# Substitutions in a minibinder against Psychrosphaera flagellar protein FliT

Target, FliT: MITLDTLKQDFKSALESAEAERIQQVLESFDKTCRLLIEQEDDVNNKKIIIEACLQLQKNWELQIIQLKAKVKGELADIRNNGKKIKKYLTSY

Starting binder: MEEEKREAVKEIARIYFRLSRRYIRLQEELVKVLGETGEYEKIPEAKREAKSFFERFLKDSKDELSEEEVREVAEEYLSFLEAAAELLQ

All structures and binding outcomes were computed, not measured.

## 1. L19K/E39W

Carrying L19K/E39W, the binder was predicted to bind far more weakly than the starting design, which remained the working design. Its L19, in helix 1, had packed against target Q58 and E62, and its loop residue E39 had formed a salt bridge with target K48. The variant could not be placed reliably on FliT. Burying a lysine may have been costly, but neither substitution was tested alone.

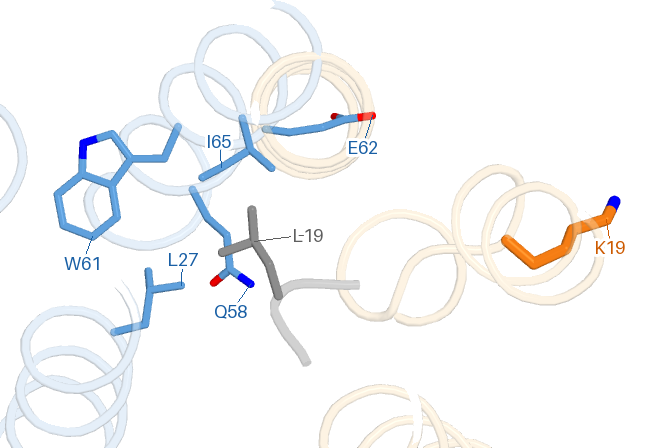
L19K laid onto the earlier pose near target L27, Q58 and E62, with the old side chain gray, the new one orange and target residues blue. In every panel, a dashed line is a polar contact in that particular model; the text counts only contacts that most of the models share.

## 2. I15V/T37L/K51R

The I15V/T37L/K51R variant's affinity was estimated to be higher than the working design's, and all three substitutions were carried forward. In helix 1, L37 reached target N45 and K48 as well as V44, which threonine had already contacted. The smaller V15 kept target A20 but lost I23, while binder position 51 made no lasting contact. Broader packing by the leucine was the most plausible contributor.

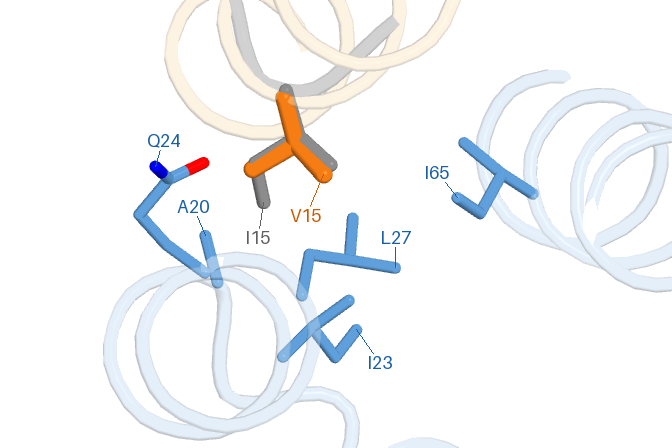
I15V beside target A20 and I23.

## 3. V33G/R56L

V33G/R56L likely made a far poorer binder than the working design and was discarded. Binder V33 had rested against target K47, K48 and I51, whereas glycine, which also destabilizes helices, only grazed V44. In helix 2, R56L exchanged a salt bridge with target E62 for packing against I66. Either loss could have mattered.

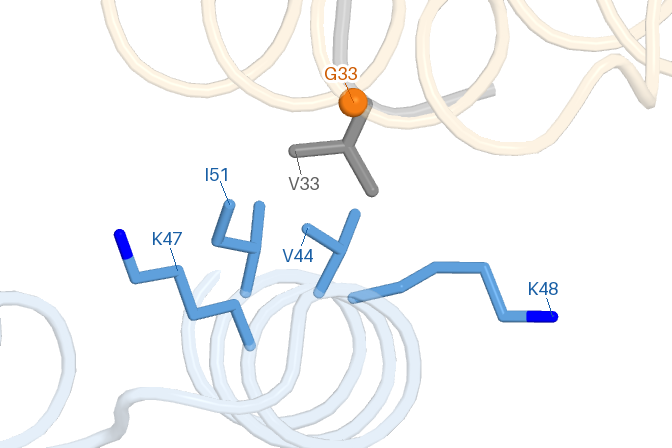
V33G facing target V44, K47, K48 and I51.

## 4. I12V/L19W/L37K

With I12V/L19W/L37K, predicted binding fell below that of the working design, which was retained. Binder V12 preserved packing against target L68 and K69. W19 kept target L27 and E62 and added Q58, W61 and I65, while K37 hydrogen-bonded to target N45. The added contacts did not explain the decline, although the lysine did bring a positive charge near target K48.

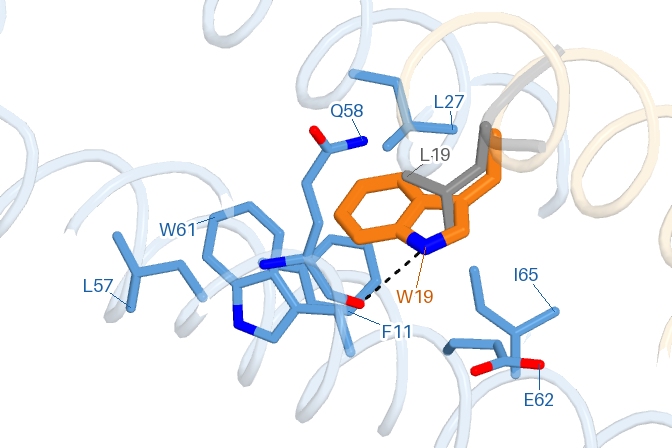
L19W among target L27, Q58, W61, E62 and I65.

## 5. L37Q/S61T

The estimated affinity of L37Q/S61T was lower than the working design's, and the pair was dropped. Binder Q37 still packed against target V44 and K48 and formed hydrogen bonds with N45 and K48. In helix 2, S61T removed a marginal contact with target K69. Together with the preceding variant, this suggested that hydrogen bonds at binder position 37 were a poor substitute for a nonpolar side chain.

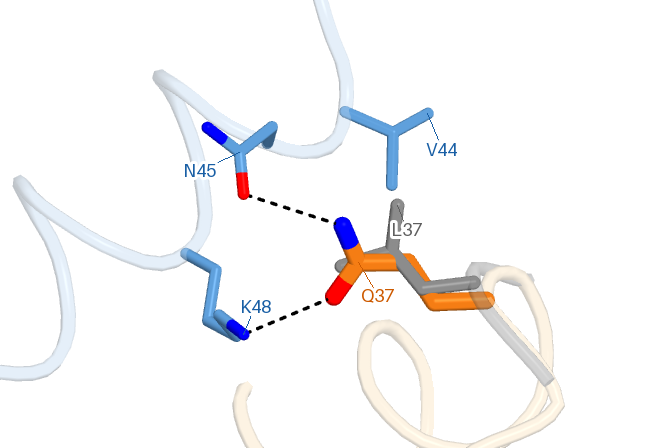
L37Q beside target V44, N45 and K48.

## 6. M1S/Q27E

M1S/Q27E was likely on par with the working design and was not adopted. The binder's first residue only brushed target I79 in either form. Its E27 lay against target L55 as glutamine had, presumably because the two share the same hydrocarbon stem.

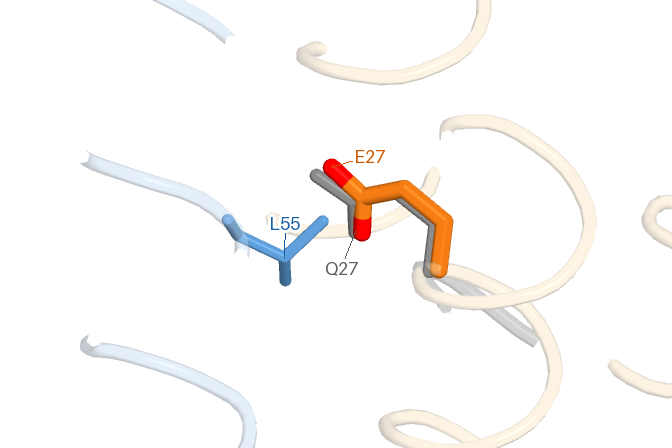
Q27E against target L55.

## 7. K5Y/V9I

Carrying K5Y/V9I, the binder was essentially unchanged in predicted binding, so the working design stood. Y5, early in helix 1, gave up the salt bridge with target E75 but packed against V72, E75, L76 and I79. Binder I9 retained valine's contacts with target K69, V72 and K73. The aromatic ring may have compensated for the lost charge pair.

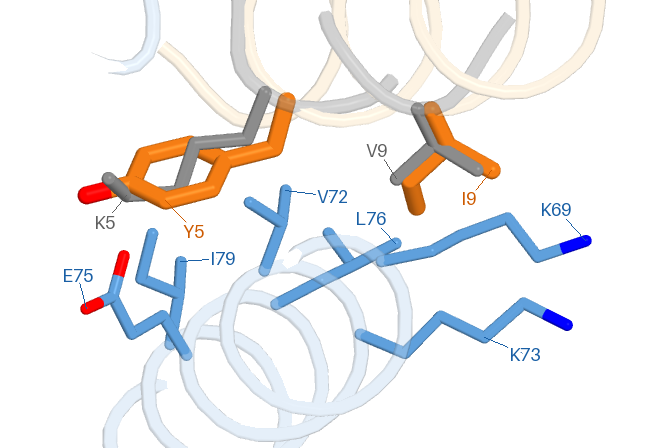
K5Y/V9I along target K69, V72, K73, E75, L76 and I79.

## 8. E11D/V33I

The E11D/V33I variant's affinity was estimated to exceed that of the working design, which it replaced. Binder position 11 remained at the fringe of target A20. Binder I33 kept target K47, K48 and I51 and extended to V44. Its extra carbon probably filled this patch of nonpolar side chains and lysine stems more fully, consistent with the earlier glycine variant.

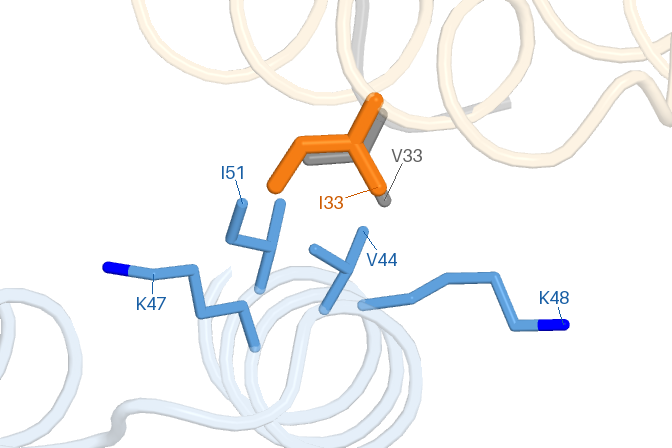
V33I against target V44, K47, K48 and I51.

## 9. K5Y/V9D/Q27M

K5Y/V9D/Q27M likely yielded a far poorer binder than the working design and was set aside. Binder Y5 hydrogen-bonded to target E75, and M27 still packed against target L55. D9, however, scarcely reached target K69, V72 and K73, and binder Y16 lost its hold on target E62. Since K5Y had been tolerated alongside V9I, suspicion fell on the short, charged aspartate facing nonpolar target V72.

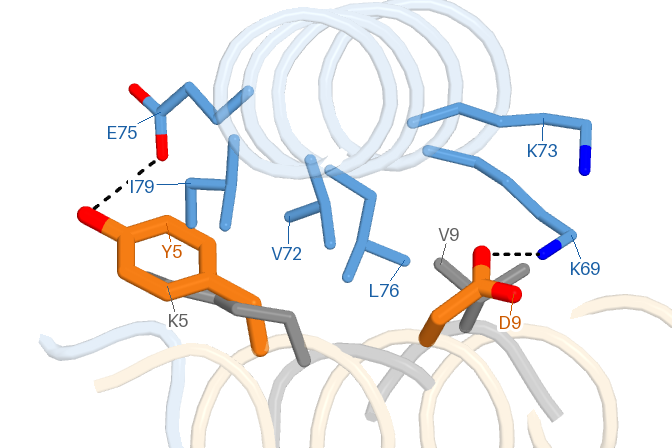
K5Y/V9D near target K69, V72, K73 and E75.

## 10. E39K/K42M

With E39K/K42M, modelled binding matched the working design, and neither substitution was kept. In the binder's loop, K39 replaced a salt bridge to target K48 with a like-charge approach. In helix 2, M42 relieved a similar repulsion and packed against that same lysine. The effects may have cancelled, or both may have been small.

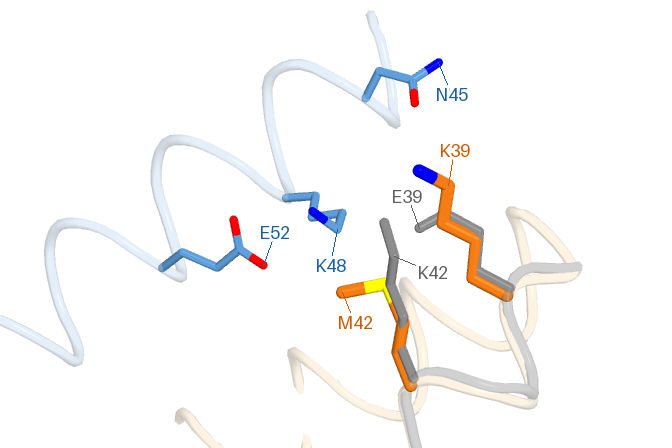
E39K/K42M around target N45, K48 and E52.

## 11. E49K/S61M/E64N

The affinity of E49K/S61M/E64N was estimated to be far below the working design's, and it was rejected. All three positions lay in binder helix 2. E49K removed a salt bridge with target K59, and E64N traded those with target K69 and K73 for a hydrogen bond to K69. Binder M61 gained packing against target K69, apparently too little to replace the acids that had complemented these lysines.

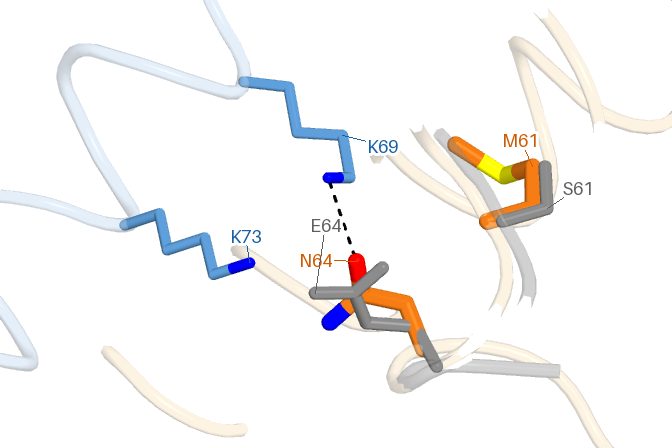
E64N and S61M near target K69 and K73.

## 12. R22Q/L30H

R22Q/L30H likely gave a better binder than the working design and took its place. In helix 1, Q22 kept arginine's packing against target D31, and added both packing against target L27 and a hydrogen bond to its backbone. Binder H30 preserved leucine's contacts with target I51, E52 and L55 while hydrogen-bonding to E52. Both thus added polar bonds without sacrificing packing, though their contributions were not separated.

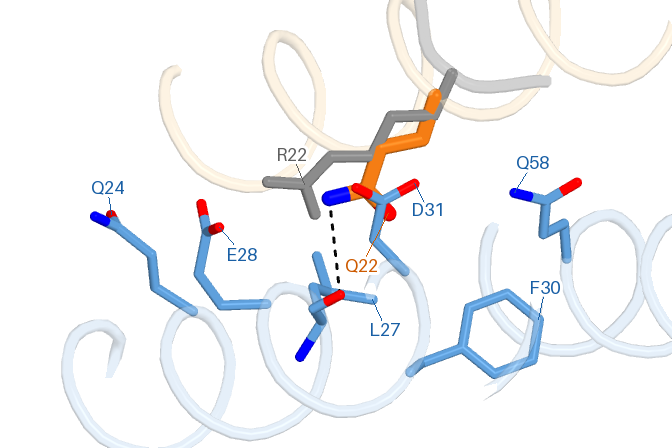
R22Q beside target L27 and D31.

## 13. F53G/E64R

Carrying F53G/E64R, the binder was greatly impaired in predicted binding, and the working design was kept. Binder F53 had packed against target E62, and binder E64 had paired with target K69 and K73. Neither replacement maintained contact. Arginine would be repelled by those lysines, and glycine may also have loosened helix 2.

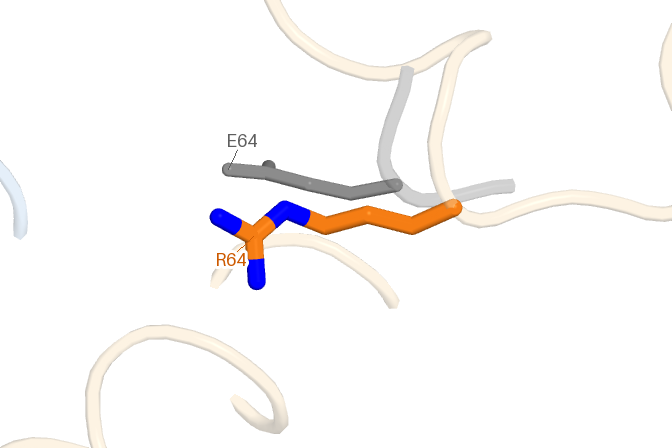
E64R with the old binder laid onto the new pose, where no target residue is close enough to be drawn.

## 14. R18K/L37W

The R18K/L37W variant's estimated affinity was close to the working design's, so it was not carried forward. Binder K18 retained the salt bridge with target E28, lost the hydrogen bond to Q24 and gained packing against L27. Binder W37 contacted only target V44. Its tolerance, in contrast to the lysine and glutamine variants, suggested that nonpolar character mattered more here than the reach of the side chain.

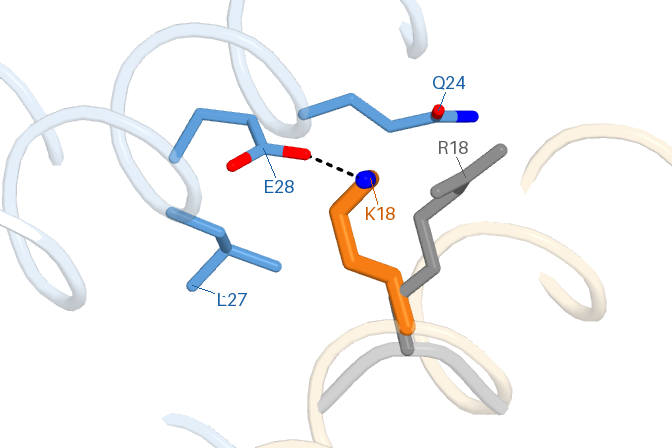
R18K near target Q24, L27 and E28.

## 15. R18S/Q27K

R18S/Q27K was likely comparable to the working design, which stayed in place. Binder S18 kept a hydrogen bond to target Q24 without the salt bridge to E28, and binder K27 packed against target L55 as glutamine and glutamate had. Charge appeared to matter little at either position.

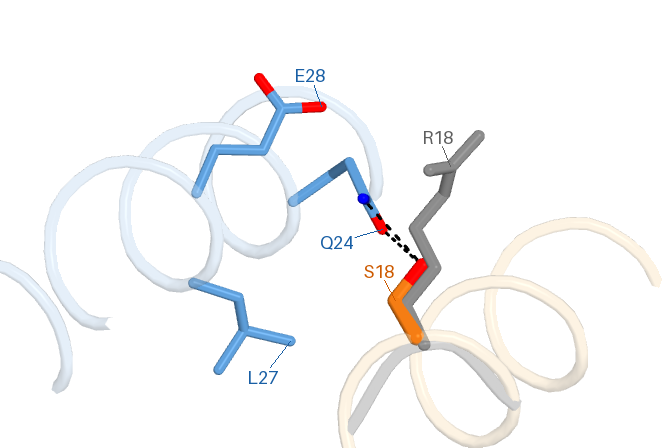
R18S near target Q24, L27 and E28.

## 16. K5L/R6W/E39Q

With K5L/R6W/E39Q, predicted binding was about the same as for the working design, and the variant was not adopted. Binder L5 exchanged the salt bridge with target E75 for packing against E75 and I79. W6 stayed on target L76 and removed a like-charge approach to R80, while Q39 hydrogen-bonded to target K48 in place of the salt bridge. These charges seemed replaceable.

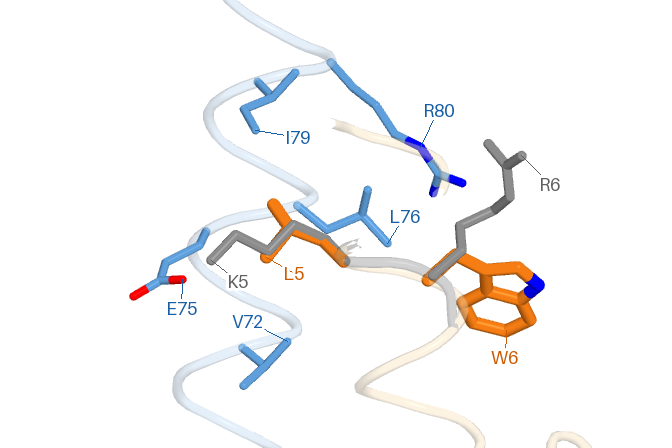
K5L/R6W beside target E75, L76, I79 and R80.

## What the predictions favored

The best design combined E11D/I15V/R22Q/L30H/V33I/T37L/K51R. It had a confidently modelled interface and far better predicted binding than the starting binder.

Final binder: MEEEKREAVKDIARVYFRLSRQYIRLQEEHVKILGELGEYEKIPEAKREARSFFERFLKDSKDELSEEEVREVAEEYLSFLEAAAELLQ

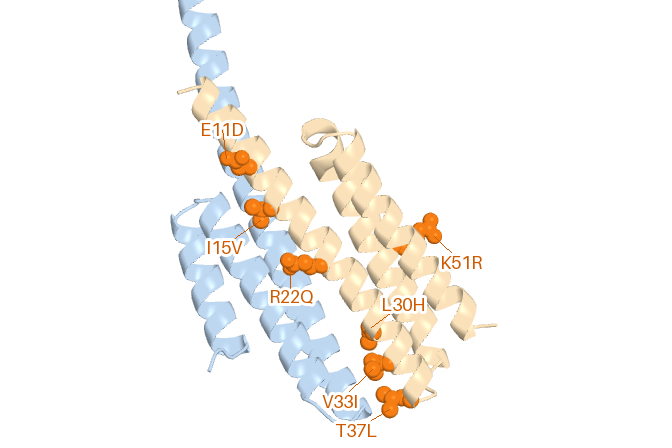
The whole final complex, with the target pale blue, the binder pale orange and side chains that differ from the start shown as orange spheres.

Because substitutions were always combined, individual preferences remained inferences. Binder helix 1 carried most of the interface. There the predictions favored valine or isoleucine at position 9 against target V72, leucine at 19 against target L27, Q58 and E62, and isoleucine at 33 with a nonpolar residue at 37 around target V44. Glutamine at 22 and histidine at 30 were favored together, each combining packing with a hydrogen bond. Binder Y16, Y23 and L26 also packed against the target but were never varied.

In helix 2, the predictions favored retaining glutamate at 64 opposite target K69 and K73, with F53 and R56 facing target E62. Binder positions 1, 5, 6, 18, 27, 39 and 42 accepted changes in at least some combinations.

Variants with weaker predicted binding pointed to what to avoid in the binder: glycine at 33 or 53, aspartate at 9, lysine or tryptophan at 19, lysine or glutamine at 37, and loss of the acid at 64.